# Designing a minibinder against an EF-hand protein

The starting design is a 76-residue, three-helix minibinder, and its target is a eukaryotic EF-hand domain-containing protein. All structures and binding effects here come from computation, not measurement.

Target sequence: KKPAGQNAKSKKSGPKLELTEEQKQEIKEAFDLFDTEGTGTIDTKEIKVAMRALGFEPKKEEIKKMIADIDKEGTGRLDFNDFMTLMTSKMNEKDYKEEIMKAFRLFDDDETGKISFKNLKRVAKELGENLTDEELQEMIDEADRDGDGEINESEFFRIMKKTSLY

Starting binder: PSPKEKAQRKYRRIAKMKLKGLEKYAKKYGTDNPVIKLMVKTVLKKLKKFIKNPGSKQEIYDLAEAAQALMLLLAN

The two are predicted to dock like this:
Amino acid sequence: KKPAGQNAKSKKSGPKLELTEEQKQEIKEAFDLFDTEGTGTIDTKEIKVAMRALGFEPKKEEIKKMIADIDKEGTGRLDFNDFMTLMTSKMNEKDYKEEIMKAFRLFDDDETGKISFKNLKRVAKELGENLTDEELQEMIDEADRDGDGEINESEFFRIMKKTSLY
Amino acid sequence: PSPKEKAQRKYRRIAKMKLKGLEKYAKKYGTDNPVIKLMVKTVLKKLKKFIKNPGSKQEIYDLAEAAQALMLLLAN
């Protein structure tokens, strides 16, 4: 039974800082990768790798401060509740645009800052997809507002947000 | 096991986790966006290749970041 007063019936703006159940499960799975003995704790030395598995790129000073804030007694261990709290904070800090750009970089293997017809055709061929040249060109044409035959970062971002004018 | 072998086991486990997660999101949410579809298929294939023949630490970190980004996009 829930303690009284913890369920906010306040009708305030929604809980923007709460993660979805799927996100919580992802964090649990990352934690469990390093809790190999099932103790409910992980070595604080594993924090960086666990965060990288969740798609973060923490700096040394960030990690150092996180450990200092949580492991005040110097046990060298981090429990799941502390890990969940840390990851929730980090996920709420994510810039949606920056996350999209991580995917862009995978396609821009030439590092030109643009996704070309050649890039898309290479990827489709590697995947064994039966996309015709016409279909590939349609993907580019839908995005390519400046007519240069390539998809720049801005155009890519627009496609990914589904904000185009149809 | 050597330090290299221990690291490869860890990276392989990360790759398996991200493969499973991205497959789950792609199946659950789907998308009509052909670029997102192609990116999801690309990352899934790269993760499968990594599991069979693990590469560098940087490679799996990059794949994990891309997989997480796509899962976020699929869910939104």
């Amino acid at each position: 039974k829930k303690p009284a007063g913890q369920n906010a019936k306040s009708k305030k703006s929604g809980p923007k800082l709460e993660l979805t159940e799927e996100q919580k499960q992802e964090i649990k799975e990352a934690f469990d990768l390093f809790d190999t003995e099932g103790t409910g704790t992980i070595d604080t030395k594993e924090i960086k790798v666990a965060m990288r598995a969740l798609g973060f790129e923490p700096k040394k000073e960030e990690i150092k401060k996180m450990i200092a804030d949580i492991d005040k007694e110097g046990t060298g261990r981090l429990d799941f509740n502390d890990f969940m709290t840390l990851m929730t904070s980090k996920m709420n800090e994510k810039d949606y645009k920056e996350e999209i750009m991580k995917a862009f970089r995978l396609f821009d293997d030439d590092e030109t800052g643009k996704i070309s017809f050649k890039n898309l055709k290479r990827v489709a061929k590697e995947l064994g997809e039966n996309l015709t040249d016409e279909e590939l060109q349609e993907m580019i044409d839908e995005a390519d507002r400046d007519g240069d035959g390539e998809i720049n970062e801005s155009e890519f971002f627009r496609i990914m947000k589904k904000t185009s004018l149809y | 096991p050597s330090p290299k072998e221990k690291a490869q086991r860890k990276y392989r486990r990360i790759a398996k986790m991200k493969l499973k997660g991205l497959e789950k999101y792609a199946k659950k949410y789907g998308t009509d966006n052909p670029v997102i579809k192609l990116m999801v298929k690309t990352v899934l294939k790269k993760l499968k290749k990594f599991i069979k023949n693990p590469g560098s630490k940087q490679e799996i970190y990059d794949l994990a970041e891309a997989a997480q980004a796509l899962m976020l996009l699929l869910a939104n």

Binder helix 1 lies along the target's N-terminal region, meeting acidic Glu22, Glu26 and Glu46 and nonpolar Leu33, Phe34 and Ala53. Helix 2 rests on a C-terminal hydrophobic surface that includes target Phe107, Met139, Phe156 and Met160. Helix 3 spans both regions.

Each round mutates the parent, the best design so far, and is judged against it. Residues belong to the binder unless marked as the target's.

## Round 1: p.Tyr61Glu + p.Ala64Leu

Problem: What do an acid and a larger side chain do in helix 3?

Solution: The pair is predicted to diminish binding sharply. In the parent, Tyr61 rests on target Arg52 and Ala64 on target Ala53. Leucine may crowd that spot, but the variant has no reliable pose to check.

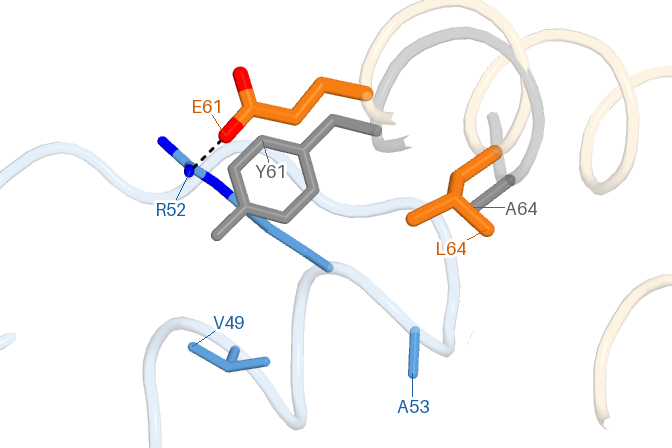
p.Tyr61Glu + p.Ala64Leu near target Val49, Arg52 and Ala53, with old side chains gray, new ones orange and target residues blue. The close-ups each come from a single predicted structure, whose polar contacts are dashed; only those that persist from model to model count as bonds in the text.

## Round 2: p.Lys24Arg

Problem: Does the kind of positive side chain matter here in helix 1?

Solution: Arginine is predicted to boost binding, and this becomes the parent. Lys24 has no lasting contact, whereas Arg24 forms a salt bridge with target Glu29, probably helped by its longer reach and broad guanidinium group.

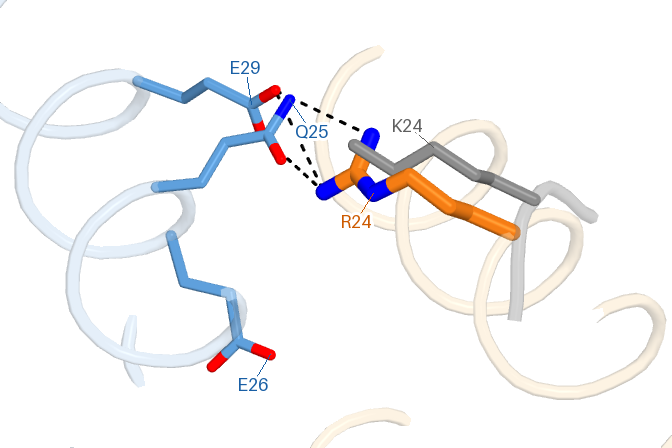
p.Lys24Arg near target Gln25, Glu26 and Glu29.

## Round 3: p.Arg24Gln

Problem: How does neutral glutamine fare in the same place?

Solution: Predicted binding falls steeply. The bridge to target Glu29 disappears with nothing steady replacing it, suggesting that polarity alone is insufficient.

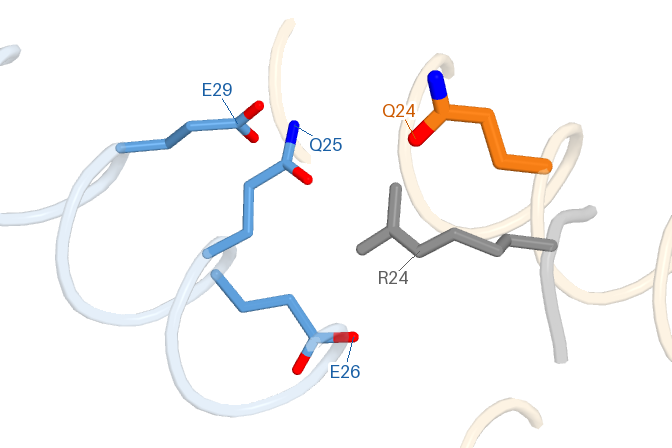
p.Arg24Gln near target Gln25, Glu26 and Glu29.

## Round 4: p.Asn33Ser + p.Met39Gln + p.Lys41Gln + p.Leu73Ala

Problem: What follows from changing the first loop and helices 2 and 3 together?

Solution: The set is predicted to diminish binding greatly. Gln39 hydrogen-bonds to the backbone of target Ala103 but puts a polar group among phenylalanines. Gln41 loses the salt bridge to target Glu129, Ala73 leaves target Tyr96 and Ile100, and Ser33 leaves target Thr163. Any of these could contribute.

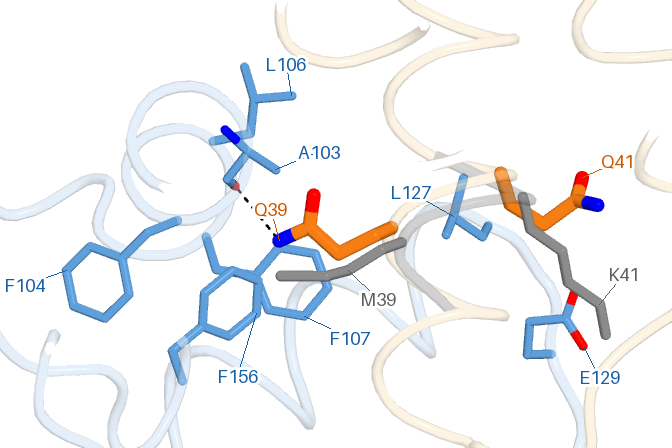
p.Met39Gln + p.Lys41Gln near target Ala103, Phe107, Leu127, Glu129 and Phe156.

## Round 5: p.Ile14Met + p.Thr42Ile + p.Met71Lys + p.Leu73Met

Problem: What happens when all three helices change?

Solution: Modelled binding drops heavily. The parent sets Ile14 against target Ala53, Thr42 against target Val123 and Leu127, and Leu73 against target Tyr96, Ile100 and Met160; Met71 grazes target Glu26. The variant's placement is too uncertain to identify a cause.

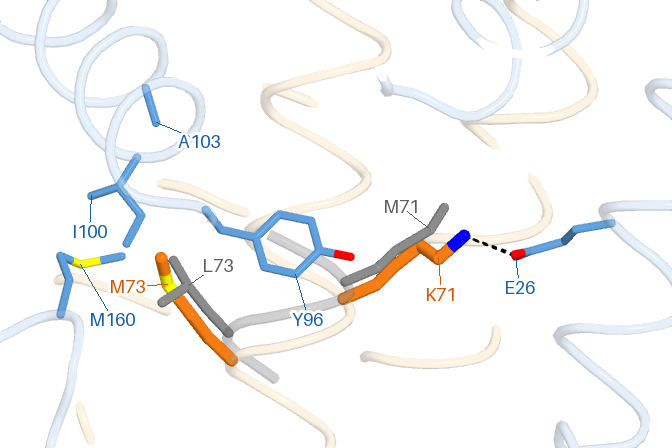
p.Leu73Met + p.Met71Lys near target Glu26, Tyr96, Ile100 and Met160.

## Round 6: p.Met71Lys

Problem: What does this helix 3 lysine do alone?

Solution: It is predicted to diminish binding strongly. Lys71 and Lys18 both gain salt bridges to target Glu26, but Lys10 loses its bridge to target Glu46, and Lys18 its hydrogen bond to the target's Ala53 backbone. The new attraction may pull helix 1 out of position.

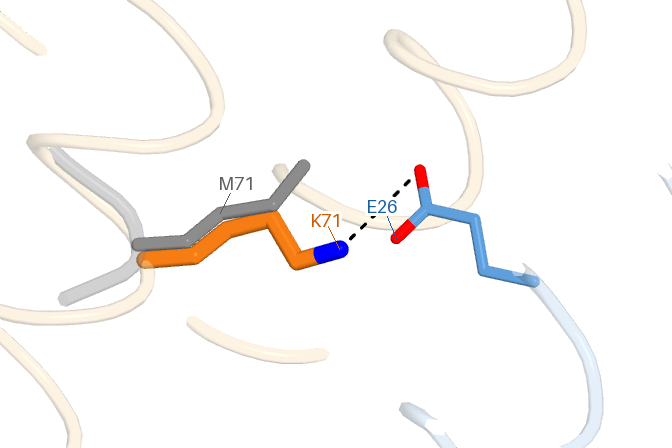
p.Met71Lys beside target Glu26.

## Round 7: p.Leu70Met

Problem: Does a more flexible nonpolar residue matter in helix 3?

Solution: Predicted binding is essentially unchanged, so the parent stays. Met70 packs against target Ala103, which Leu70 only brushes, apparently to little effect.

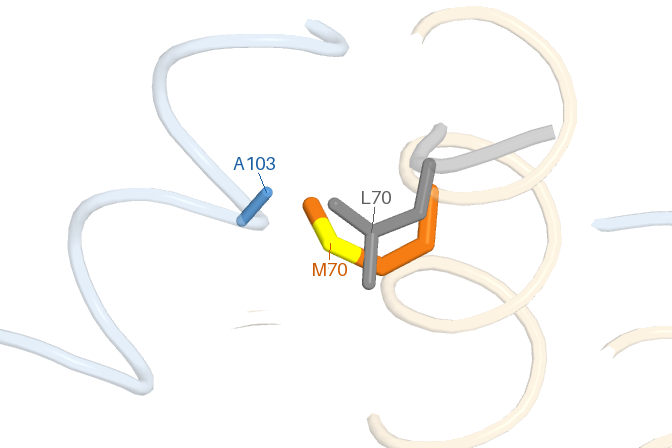
p.Leu70Met beside target Ala103.

## Round 8: p.Arg24Lys + p.Thr42Asn

Problem: How does lysine at 24 combine with asparagine in helix 2?

Solution: Together they are predicted to diminish binding. Lys24 gives up the bridge to target Glu29, while Asn42 keeps target Val123 but loses Leu127. Round 2 suggests that the lysine bears part of the cost.

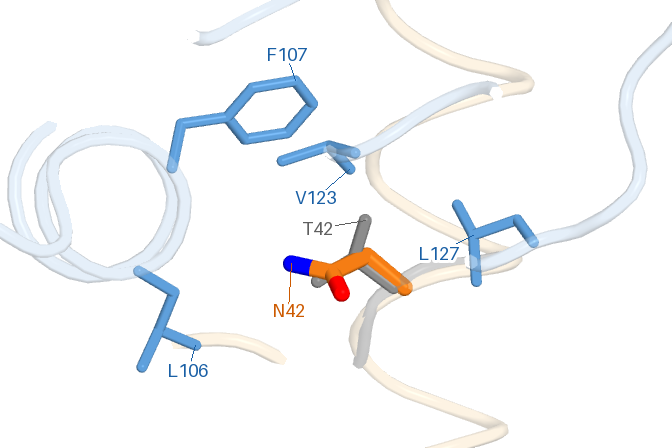
p.Thr42Asn near target Leu106, Phe107, Val123 and Leu127.

## Round 9: p.Arg13Ile + p.Lys28His + p.Tyr29Lys + p.Ile36Asn

Problem: What comes of altering helix 1 and the start of helix 2?

Solution: A large loss of binding is predicted. Ile13 still touches target Leu33, and Asn36 adds a hydrogen bond to the target's Met160 backbone. However, the salt bridge from 28 and hydrogen bond from 29 to target Glu22 both vanish, plausibly loosening helix 1.

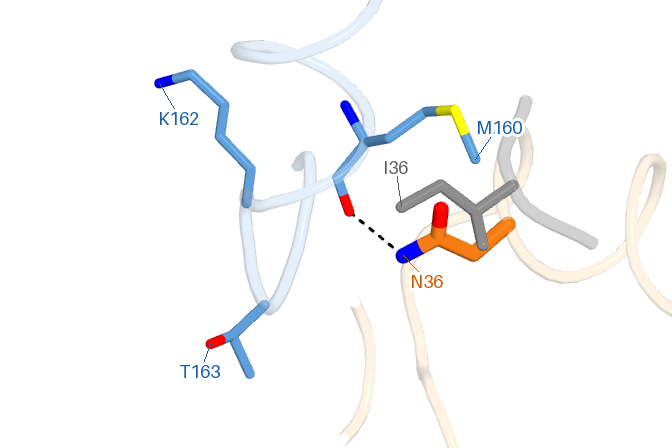
p.Ile36Asn near target Met160, Lys162 and Thr163.

## Round 10: p.Lys18Trp + p.Val43Trp

Problem: What do tryptophans do in helices 1 and 2?

Solution: They are predicted to diminish binding severely. In the parent, Lys18 hydrogen-bonds to the target's Ala53 backbone and Val43 skims target Leu106. The rings may be too bulky, though no dependable pose emerges to confirm it.

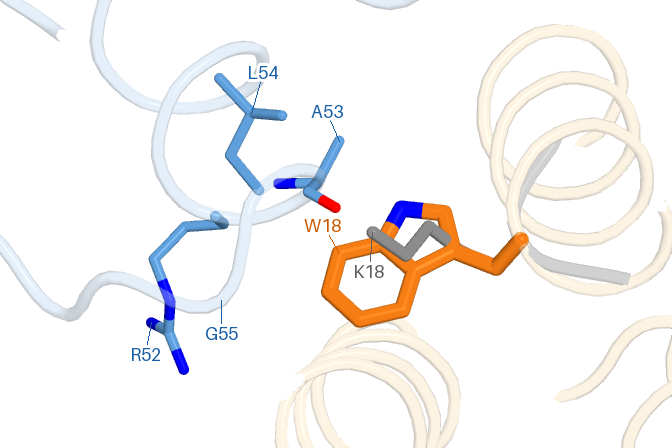
p.Lys18Trp, overlaid on the parent's pose, near target Arg52, Ala53, Leu54 and Gly55.

## Round 11: p.Met71Val

Problem: How does a short, branched residue fare at 71?

Solution: Computed binding is much weaker. Both side chains only graze target Glu26, so the contacts do not explain the drop.

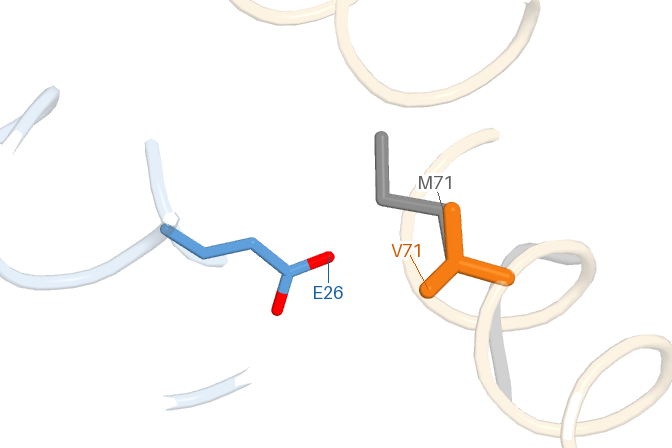
p.Met71Val beside target Glu26.

## Round 12: p.Glu65Ala + p.Leu70Tyr

Problem: What results from removing an acid and adding a ring in helix 3?

Solution: This combination is predicted to diminish binding. Ala65 removes a like charge near target Glu57, and Tyr70 packs against target Ala103 and Met160. Yet Met39, Leu72 and Leu73 lose contact with target Ala103, Glu99 and Tyr96, respectively, perhaps displaced by the ring.

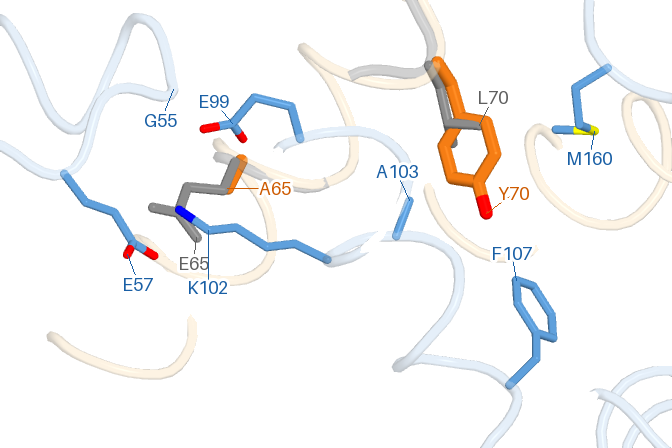
p.Glu65Ala + p.Leu70Tyr near target Gly55, Glu57, Ala103 and Met160.

## Round 13: p.Asp32Lys

Problem: Does reversing a charge in the first loop matter?

Solution: Expected binding holds about level, and the parent is kept. Neither residue steadily touches the target, which probably explains the indifference.

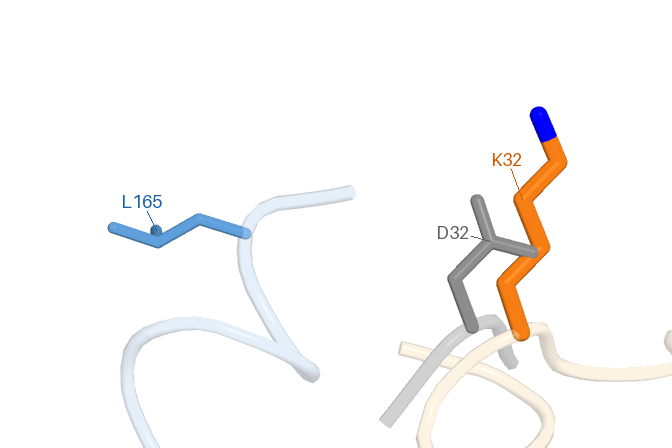
p.Asp32Lys near target Leu165.

## Round 14: p.Lys18Arg + p.Gln68Arg

Problem: What do arginines do in helices 1 and 3?

Solution: The pair is predicted to boost binding and becomes the parent. Arg18 keeps the backbone bond to target Ala53, packs against target Leu54 and forms a salt bridge with target Glu26. Position 68 trades its hydrogen bond with that glutamate for a bridge to target Glu99. Giving each arginine its own acid may underlie the gain.

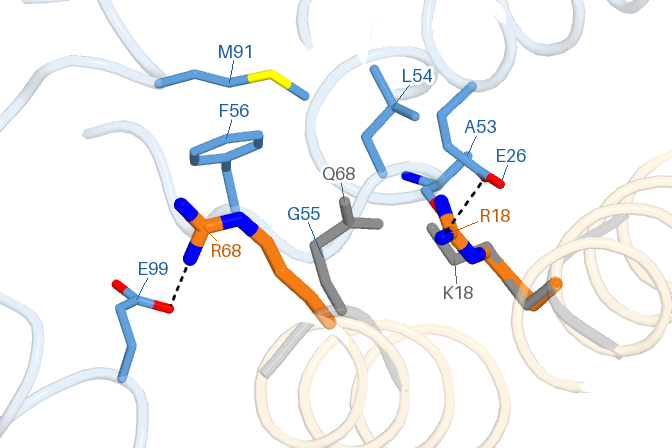
p.Lys18Arg + p.Gln68Arg near target Glu26, Ala53, Leu54 and Glu99.

## Round 15: p.Arg24Asn + p.Tyr25His + p.Val35Ile + p.Tyr61Asp

Problem: How do three smaller polar residues and an isoleucine fare together?

Solution: They are predicted to diminish binding substantially. Asp61 gains a salt bridge to target Arg52, and Ile35, like valine, touches target Met139. Asn24 loses target Glu29 and His25 loses target Glu26, however, which probably weakens the hold on the acidic patch.

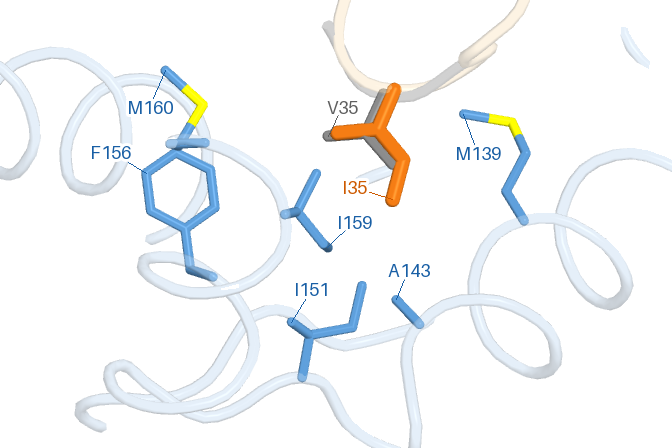
p.Val35Ile near target Met139, Ile151, Phe156 and Met160.

## Round 16: p.Arg18Met

Problem: What does a long, uncharged side chain do at 18?

Solution: Methionine is predicted to diminish binding. It still packs against target Leu54 but loses the Glu26 bridge and Ala53 backbone bond. Arg68 swings from target Glu99 to Glu26, suggesting that Arg18 also frees it to reach Glu99.

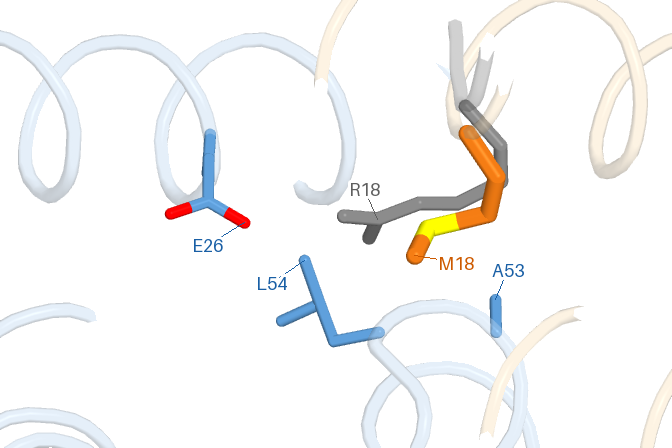
p.Arg18Met near target Glu26, Ala53 and Leu54.

## Round 17: p.Lys10Arg + p.Val35Met + p.Ile36Lys + p.Ala66Asp

Problem: What do three charged substitutions and a methionine do across the helices?

Solution: A boost in binding is predicted, and the set is kept. Val35 touches only target Met139, while Met35 also reaches target Phe107, Ile151, Phe156 and Met160. Lys36 adds a hydrogen bond to the target's Met160 backbone, Arg10 preserves the bridge to target Glu46, and Asp66 eases off target Leu106. Fuller hydrophobic packing is a plausible cause, but no mutation is tested alone.

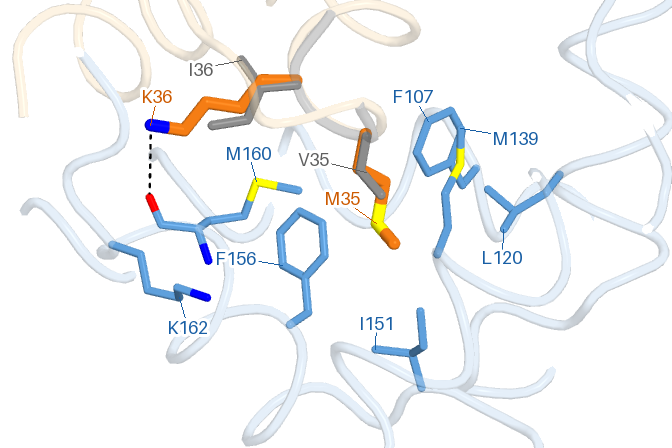
p.Val35Met + p.Ile36Lys near target Phe107, Met139, Ile151, Phe156 and Met160.

## The final design

The best design overall carries p.Lys10Arg + p.Lys18Arg + p.Lys24Arg + p.Val35Met + p.Ile36Lys + p.Ala66Asp + p.Gln68Arg. Its interface is confidently modelled, and it is predicted to bind far better than the start.

Final binder: PSPKEKAQRRYRRIAKMRLKGLERYAKKYGTDNPMKKLMVKTVLKKLKKFIKNPGSKQEIYDLAEDARALMLLLAN

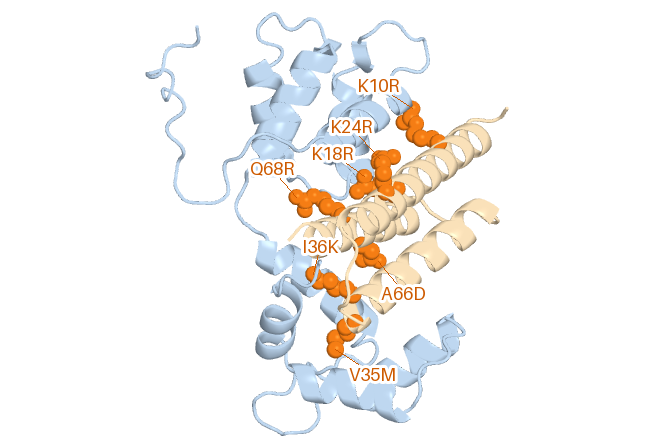
The final complex, with the target pale blue, the binder pale orange and side chains that differ from the start as orange spheres.

## What this target wants from a binder

The predictions favor long, positive side chains facing the target's acids. Single mutations support arginine at 24, paired with target Glu29, and at 18, paired with target Glu26. Arg68 and Arg10, which meet target Glu99 and Glu46, arrive only in combinations. The best design also retains Tyr25, Lys28 and Tyr29 around target Glu22, and Lys41 against target Glu129.

On the hydrophobic surfaces, the predictions favor flexible nonpolar residues: Met35, Leu38 and Met39 around target Phe107, Leu73 against target Ile100, and Ile14 and Met17 against target Leu33 and Ala53.

They disfavor removing the charge at 18 or 24, and replacing Met71 with lysine or valine. Bulkier residues at 18, 43 and 64 are suspect, though tested only in pairs. A new salt bridge appears worthwhile only if the surrounding interface stays in place.